A binder for this site on the Cof-like hydrolase from Vagococcus faces a problem of mixed chemistry. Aliphatic and aromatic side chains, which can be buried away from water, lie beside charged ones, which need either water or a polar partner.

Target sequence: MKNIKGFAFFDLDGTLLNHQSEVDEQVASALVALKNNGIIPVIATGRTNTEIQHVLDDTVIESSITMNGQYVLFEGEEIYSDLISSDIIDKMLQKTAEKGHQLGLYNEKGITISEQTPAVKVAYEYIHQGMPEENAKRHWEEPINMMLIIGKDQDAFYHKHFPKLTFFRNGPYTIDVISKGGSKGRGVAKFVEHIGLTDIPTYGFGDGPNDMDLLAACDYKIAMGNAIPALKEQADFVTKANTDNGIVHALKRFNLI

The starting design is a 63-residue minibinder: MTAEEFREQLMDIIYDLAYEYPDKLEALMELKDRLVDWAENGDPDDPPTIEQARAEIQEILNS

Structure prediction before any mutation:
Amino acid sequence: MKNIKGFAFFDLDGTLLNHQSEVDEQVASALVALKNNGIIPVIATGRTNTEIQHVLDDTVIESSITMNGQYVLFEGEEIYSDLISSDIIDKMLQKTAEKGHQLGLYNEKGITISEQTPAVKVAYEYIHQGMPEENAKRHWEEPINMMLIIGKDQDAFYHKHFPKLTFFRNGPYTIDVISKGGSKGRGVAKFVEHIGLTDIPTYGFGDGPNDMDLLAACDYKIAMGNAIPALKEQADFVTKANTDNGIVHALKRFNLI
Amino acid sequence: MTAEEFREQLMDIIYDLAYEYPDKLEALMELKDRLVDWAENGDPDDPPTIEQARAEIQEILNS
């Protein structure tokens, strides 16, 4: 085992990524310095693994918590995977169709959509992604970790009919849907449990509602300047915005670089 | 108008219009991309204006 001195968990959208969904050069350089100091950087995101390849290519990060904690890689090896049952997916396909909504099916290999519609095109343009391939029956052929509801409303309807799922509204057009009790924070717990090291500090960086449990799971809680008020209230330190070099500022503040 | 001002004031409006008017989706997305590129990479002495952007949006909706 290498001489690990800590783990730093970074949300992507609104945290590590800029408005172009890219990692700024200064941030990428800071991650190198962080890793050289013995602090392992780890992605903690709602995105799936095919949506983060550019971050892995542009930085020294090798470990990730994806799909809001449903899937965990340590240095490229799968150490945790939580699945949504095919029966639940069939029911969600029916319920989204009843509302004129569409459903994305996610695993570590990619995304498919129940129906390619203009609403789906807008939703994926909003998150800087192309239109997913249409396949409403993918869950019959492959395990599925997360669903994405394409819809601007009806949140309470979905919560009522699926009390054993966890929902995170992700911008105006989409809802992330994962297992009951799932969160980025549970992903951190699975990651730390697998590593088995004690007394190793953890640092969490986030901005949005699905980062509440991420920060709660970490010893040191850092909210971005652009974070929602609830996250800032929970944080040990509020850094500058993601567009104002907030990651580098926080890393220096905690003497990690 | 800078690209940052565009993102703050018009970007979400354009996405919502594309969601509501699917027959205008392609034109609205092309306008969004062009205005951002103009603001970021265009002539600094001739930036896009909010009035110009709103007029182009309205023209698309009326077409």

The target presents a helical stretch carrying Pro118, Ala119, Lys121, Val122, Glu125 and Tyr126, along with Ile150 on a strand and His19, Gly151, Lys152 and Tyr173 in loops. Every replacement is in the binder, and each trial is compared with the working design, the best so far. All structures and outcomes here are computed predictions, untested by experiment.

## Trial 1: Positions 15 and 16

Tyr15Asn and Asp16Trp alter neighbours in the first helix. Tyr15 lies against the target's Val122, Glu125, Tyr126 and Tyr173 and hydrogen-bonds to the Glu125 backbone. Asp16 forms a salt bridge with Lys152 and hydrogen bonds with Tyr173.

The modelled interface deteriorates sharply, leaving no reliable binding arrangement. Losing either the broad ring or the charge pair could explain this.

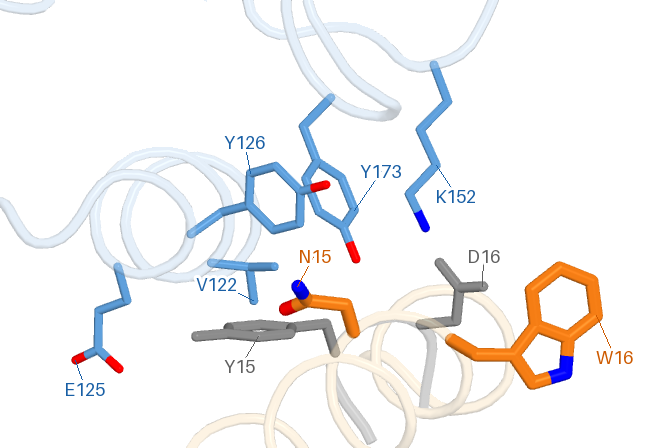
Tyr15Asn and Asp16Trp with Val122, Glu125, Tyr126, Lys152 and Tyr173; old side chains are gray, new ones orange and target residues blue. Only one of the repeated predictions is pictured each time, with dashes for its possible hydrogen bonds; the description keeps to bonds found in a majority of the models.

## Trial 2: Positions 19 and 29

Tyr19Glu replaces a first-helix ring that contacts the target's Ala119, Val122, Lys152 and Tyr173. Met29Asp, in the second helix, replaces a side chain resting on Glu125.

The modelled interface deteriorates severely, and the binder's placement becomes uncertain. Glu19 would probably bring charge onto a largely nonpolar patch, while Asp29 could repel Glu125.

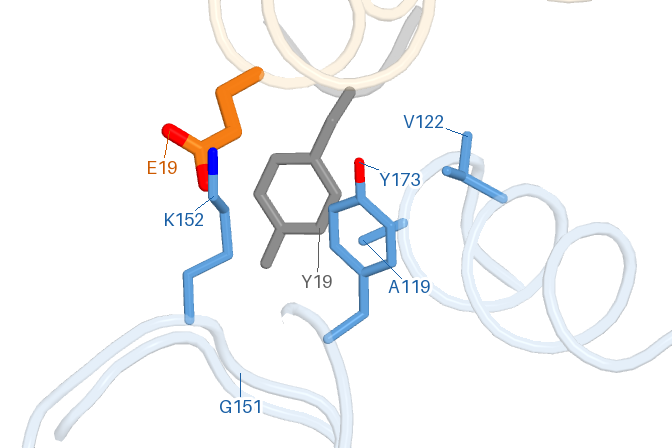
Tyr19Glu, laid onto the earlier design's pose, with the target's Ala119, Val122, Lys152 and Tyr173.

## Trial 3: Positions 18 and 40

Ala18Glu and Glu40Asn change residues of the first and second helices that only graze the target, at Val122 and Gln20 respectively.

A large deterioration of the modelled interface follows, with no dependable docking. Such faint contacts explain little, though a carboxylate beside Val122 might be costly to strip of water.

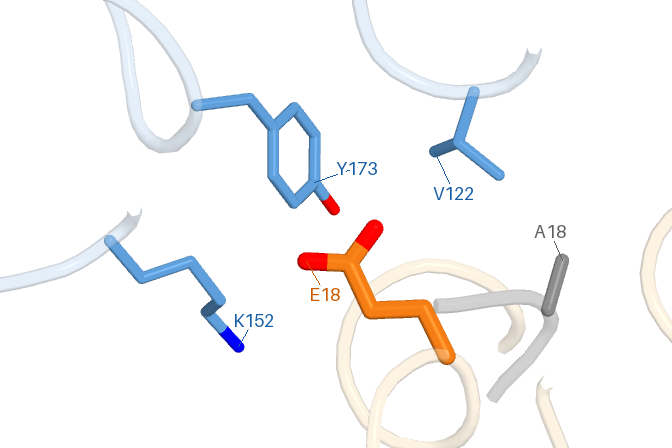
Ala18Glu, laid onto the earlier design's pose, with the target's Val122, Lys152 and Tyr173.

## Trial 4: Positions 18 and 25

Ala18Lys comes with Leu25Ser. Ala18 brushes Val122, while Leu25, in the second helix, covers the target's Pro118, Lys121 and Val122.

The modelled interface deteriorates greatly, and no convincing complex emerges. Together the replacements add charge and withdraw nonpolar cover around Val122, which may be more than this patch tolerates.

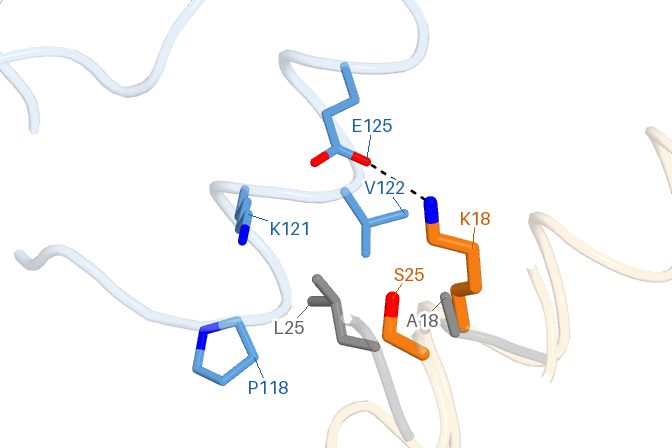
Leu25Ser and Ala18Lys with the target's Pro118, Lys121, Val122 and Glu125.

## Trial 5: Positions 22 and 29

Pro22Ile changes a loop residue that sits against the target's Pro118, and Met29Thr shortens the side chain touching Glu125.

The binder finds no trustworthy position as the modelled interface deteriorates steeply. Two β-branched residues may suit this loop and helix poorly, but their effects cannot be separated.

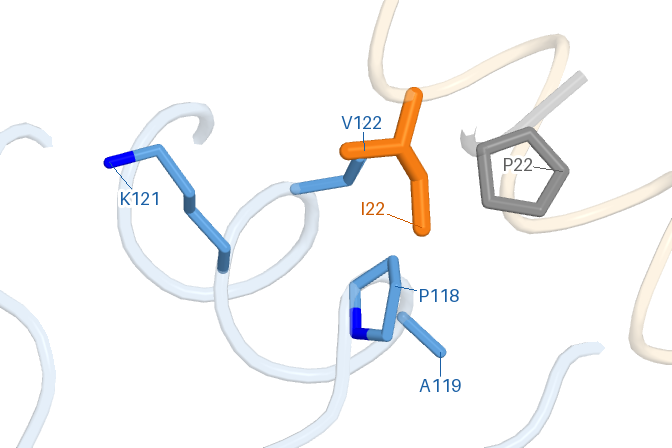
Pro22Ile, laid onto the earlier design's pose, with the target's Pro118, Ala119, Lys121 and Val122.

## Trial 6: Positions 15 and 19

Tyr15Phe removes the hydroxyl from the ring lying on Val122, Glu125, Tyr126 and Tyr173. Tyr19Trp enlarges the ring that meets Ala119, Val122, Lys152 and Tyr173.

The modelled interface improves, and both replacements enter the working design. Each ring keeps its packing partners. Phe15 lacks the hydrogen bond to Glu125 but makes a backbone one to Tyr173, and the binder's Ala18 settles against Val122. The pair probably buries more nonpolar surface, although neither can be credited alone.

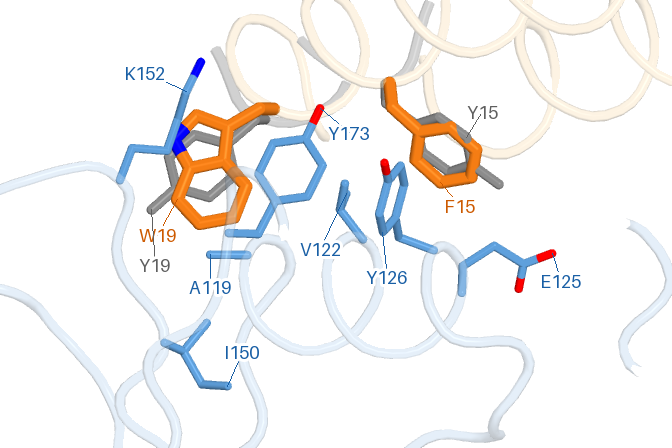
Tyr19Trp and Tyr15Phe with the target's Ala119, Val122, Glu125, Tyr126, Ile150, Lys152 and Tyr173.

## Trial 7: Positions 7 and 29

Arg7Asn shortens a first-helix side chain that leans on the target's His19. Met29Leu changes the residue that met Glu125 in the starting design.

The modelled interface deteriorates. The binder shifts, Leu29 meets Lys121, and both Asn7 and the binder's Glu4 are out of contact with His19. Phe15 leaves Glu125 and Tyr126, which the binder's Met11 and Glu8 now touch. Releasing His19 may let the helix slide.

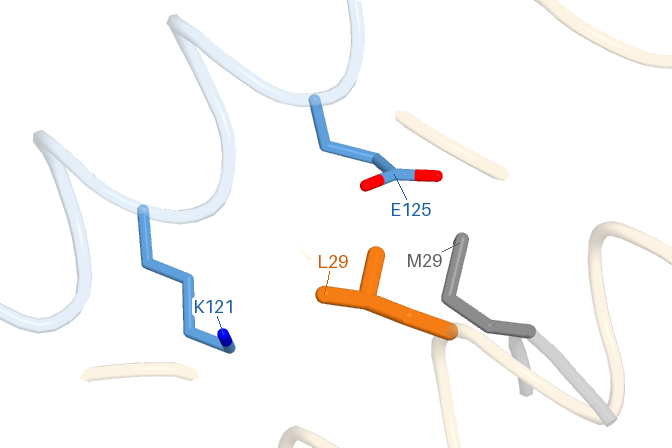
Met29Leu with the target's Lys121 and Glu125.

## Trial 8: Positions 22 and 25

Pro22Glu and Leu25Ser replace the proline on the target's Pro118 and the leucine now touching Lys121 and Val122.

The modelled interface holds about level, and the working design stays as it is. Glu22 still meets Pro118, while Ser25 only skims the surface. Arg7, Phe15 and Ala18 give up some contacts, but the binder's Lys32 pairs with Glu125, perhaps compensating despite the nearby like charge of the binder's Asp33. Serine's acceptability here casts suspicion on Lys18 in trial 4, though the aromatic residues have since changed.

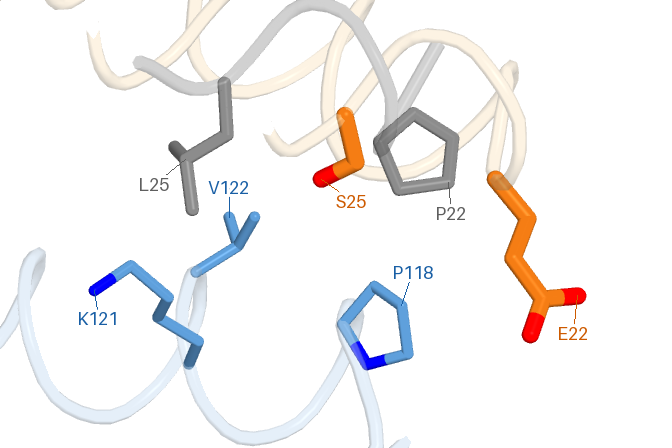
Leu25Ser and Pro22Glu with the target's Pro118, Lys121 and Val122.

## Trial 9: Positions 16 and 25

Asp16Glu lengthens the acid that engages Lys152 and Tyr173. Leu25Ile moves the branch point of the side chain on Lys121 and Val122.

The modelled interface deteriorates heavily. In the shifted complex, Glu16 keeps the salt bridge but loses its hydrogen bonds to Tyr173, Ile25 touches Pro118 instead, and the contacts with the target's His19 disappear. Since position 25 has accepted serine, the longer acid is the likelier cause, suggesting that reach matters as well as charge.

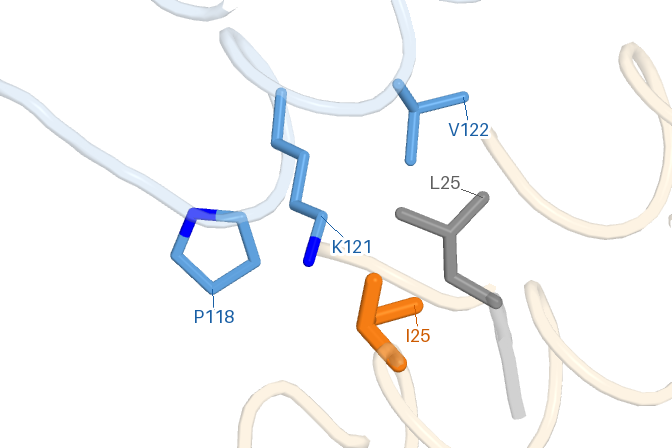
Leu25Ile with the target's Pro118, Lys121 and Val122.

## Trial 10: Positions 15 and 18

Phe15Ile replaces the ring against Val122, Glu125, Tyr126 and Tyr173, and Ala18Met extends the side chain on Val122.

The modelled interface is essentially unchanged, so neither is kept. Ile15 reaches the same partners without the backbone hydrogen bond, and Met18 stays on Val122. With this pairing at least, nonpolar bulk seems able to stand in for the ring.

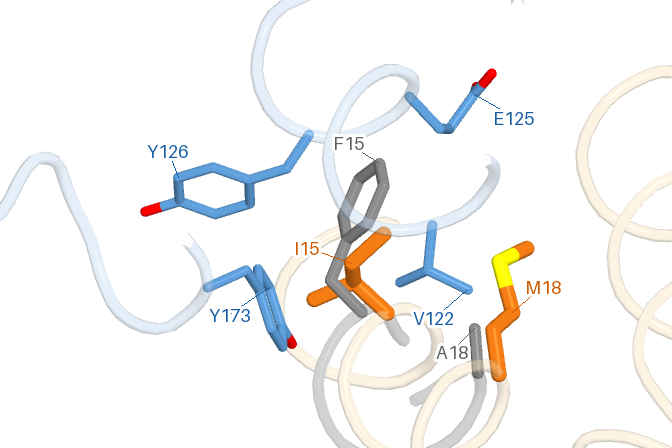
Phe15Ile and Ala18Met with the target's Val122, Glu125, Tyr126 and Tyr173.

## Trial 11: Positions 4 and 11

Glu4Asp shortens a first-helix acid that hydrogen-bonds to the target's His19. Met11Ile, further along, changes a residue with no lasting target contact.

The modelled interface improves, and the working design takes both. Neither new residue holds a persistent contact, so the cause is unclear. Elsewhere, the binder's Asp12 hydrogen-bonds to Tyr126, Lys32 pairs with Glu125 and Leu25 reaches Pro118, while Ala18 and Leu25 leave Val122.

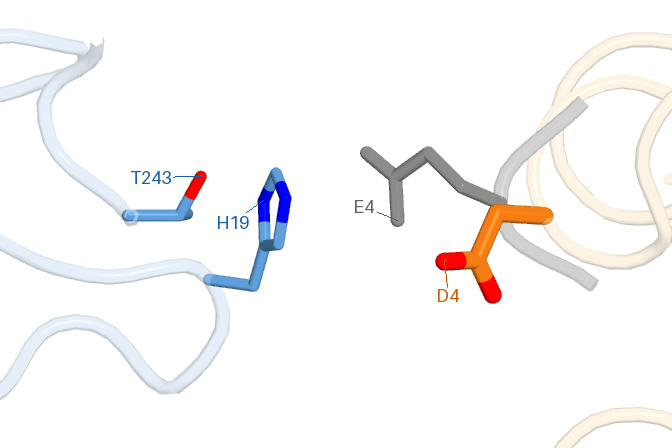
Glu4Asp with the target's His19 and Thr243.

## Trial 12: Positions 17 and 25

Leu17Ala trims a first-helix residue that does not engage the target. Leu25Phe enlarges the one now against Pro118 and Lys121.

The modelled interface improves with this pair, which is carried forward. Phe25 spans Lys121, Val122 and Glu125, Ile11 meets Tyr126, and Ala18 returns to Val122, although the polar contacts of Asp12 and Lys32 lapse. The ring plausibly covers the valine and the hydrocarbon stems of its charged neighbours. Ala17 makes no contact but may help indirectly.

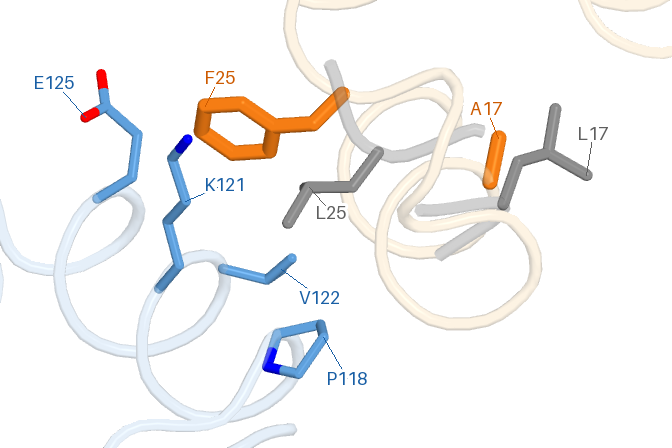
Leu25Phe and Leu17Ala with the target's Pro118, Lys121, Val122 and Glu125.

## Trial 13: Positions 15 and 19

Phe15Met and Trp19Val replace two rings. Phe15 contacts Glu125, Tyr126 and Tyr173, while Trp19 now reaches Ala119, Val122, Ile150, Gly151, Lys152 and Tyr173.

The modelled interface deteriorates drastically. The binder moves, Met15 trades Glu125 for Val122 and Pro172, and Asp16 loses its backbone hydrogen bond to Tyr173. Val19 falls short of Ile150, Gly151 and Lys152, so it is probably too small for this space.

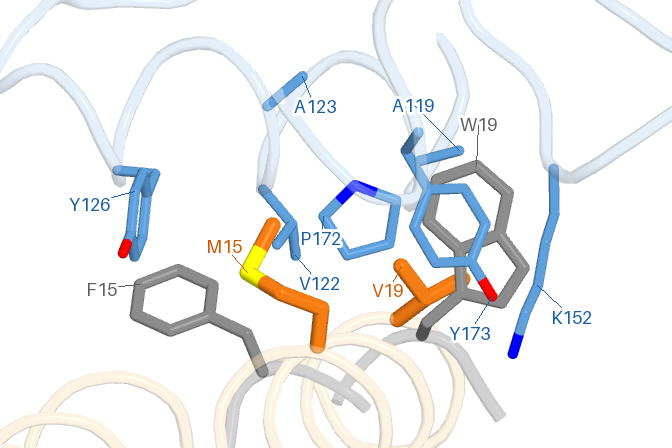
Trp19Val and Phe15Met with the target's Ala119, Val122, Tyr126, Lys152, Pro172 and Tyr173.

## Trial 14: Positions 8 and 51

Glu8Pro and Glu51Ala remove acids from the first and third helices, neither in regular contact with the target.

Little changes in the modelled interface, and the pair is set aside. The new residues also stay clear of the target, which probably explains the indifference, even though proline can strain a helix.

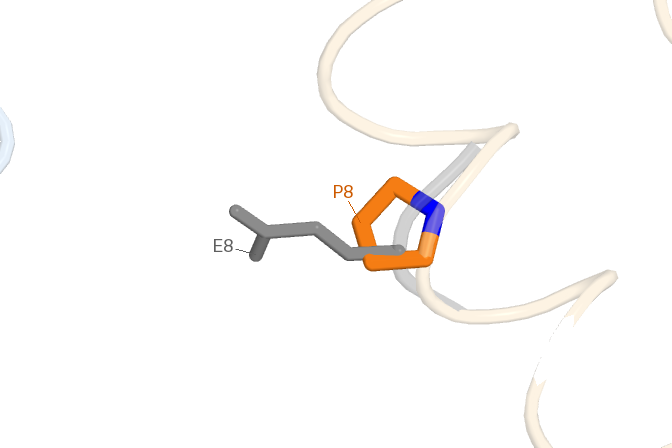
Glu8Pro, with no target residue close enough to be drawn.

## Trial 15: Positions 15 and 20

Phe15Met again replaces the ring on Glu125, Tyr126 and Tyr173, now alongside Glu20Gly, which removes a first-helix acid that just reaches Lys152.

The modelled interface deteriorates. Met15 keeps the ring's partners and adds Val122, but Gly20 makes no contact, Asp16 loses a hydrogen bond to Tyr173, and Ala18 leaves Val122. Flexible methionine or helix-weakening glycine could be responsible. The loss is smaller than in trial 13, consistent with Val19 having contributed there.

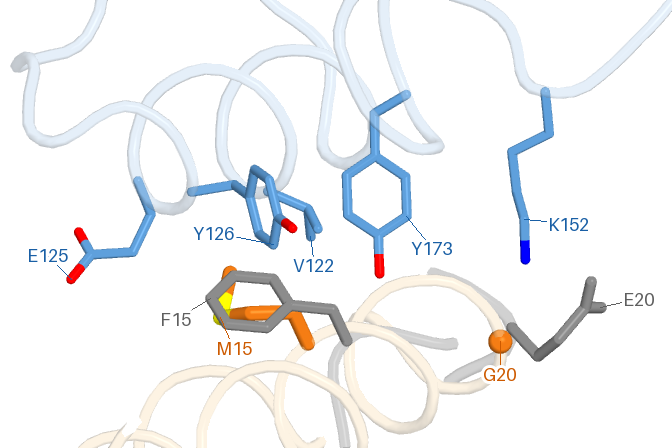
Phe15Met and Glu20Gly with the target's Val122, Glu125, Tyr126, Lys152 and Tyr173.

## Trial 16: Positions 58 and 63

Gln58Glu, in the third helix, and Ser63Ala, at the chain's end, alter residues that do not touch the target.

The modelled interface stays much the same, and neither is adopted. Both remain out of contact, so their chemistry presumably matters little to recognition.

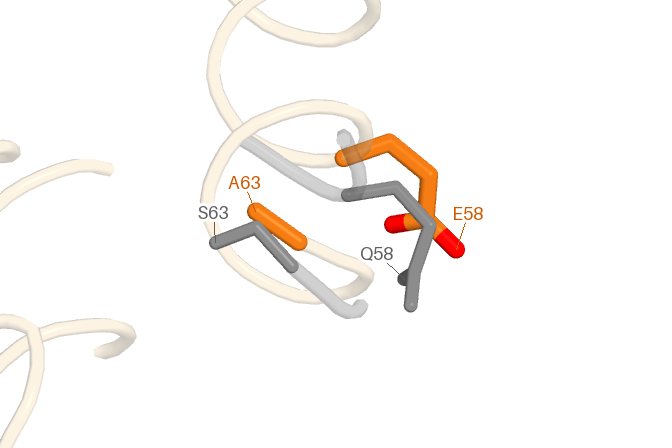
Gln58Glu and Ser63Ala, with no target residue close enough to be drawn.

## Trial 17: Positions 7 and 15

Arg7Glu reverses the charge against the target's His19, and Phe15Arg puts a cation in place of the ring on Glu125, Tyr126 and Tyr173.

The modelled interface deteriorates profoundly, with no credible bound arrangement. Despite the nearby Glu125, arginine may be too polar for this position, and Glu7 may fail to hold His19.

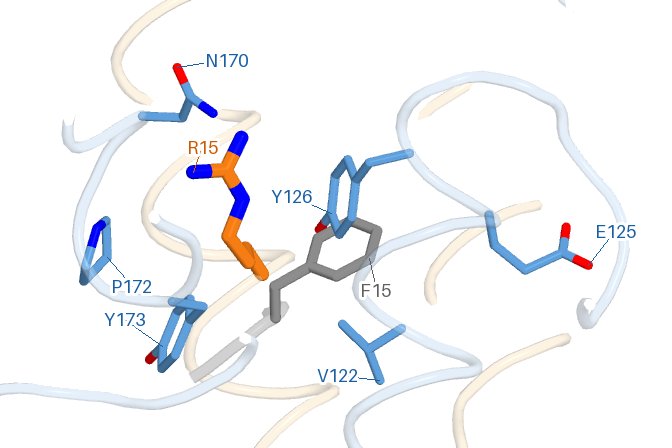
Phe15Arg with the target's Val122, Glu125, Tyr126, Pro172 and Tyr173.

## What the target wants

The best design is the one from trial 12, carrying Glu4Asp, Met11Ile, Tyr15Phe, Leu17Ala, Tyr19Trp and Leu25Phe. Its modelled interface is confidently placed and greatly improved over the start.

Final sequence: MTADEFREQLIDIIFDAAWEYPDKFEALMELKDRLVDWAENGDPDDPPTIEQARAEIQEILNS

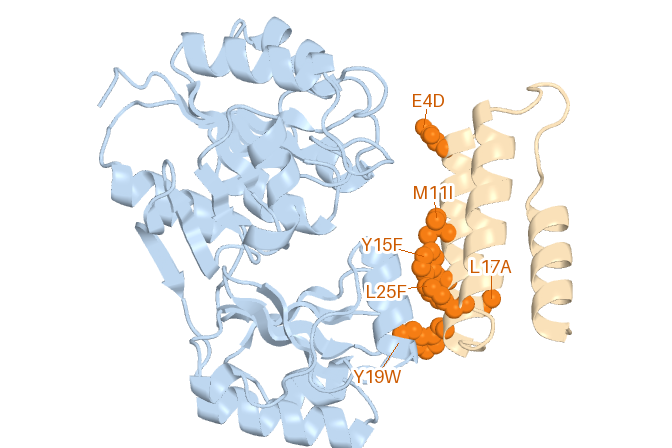
The final complex, with the target pale blue, the binder pale orange and side chains that differ from the start as orange spheres.

Because replacements came in pairs, individual preferences remain inferences. The predictions favor a nonpolar centre on the binder: a large aromatic at 19, reaching from Ala119 and Val122 to Ile150 and Lys152, and phenylalanine, or perhaps isoleucine, at 15 against Tyr126 and Tyr173. Beside them, they favor the short acid Asp16, which engages both Lys152 and Tyr173.

Around that centre, the preferred arrangement has Phe25 across the target's helix, an uncharged, nonpolar residue at 18 on Val122, and Ile11 against Tyr126. Positions 22 and 25 can nonetheless accept some polar side chains. At the edge, Arg7 rests on the target's His19, to which Asp4 also hydrogen-bonds in the final model.

The predictions argue against strongly polar residues at 15, charge at 18, small or acidic residues at 19, and longer or bulkier ones at 16. Arg7 and Met29 are best left in place, since every variant that changes either fares worse.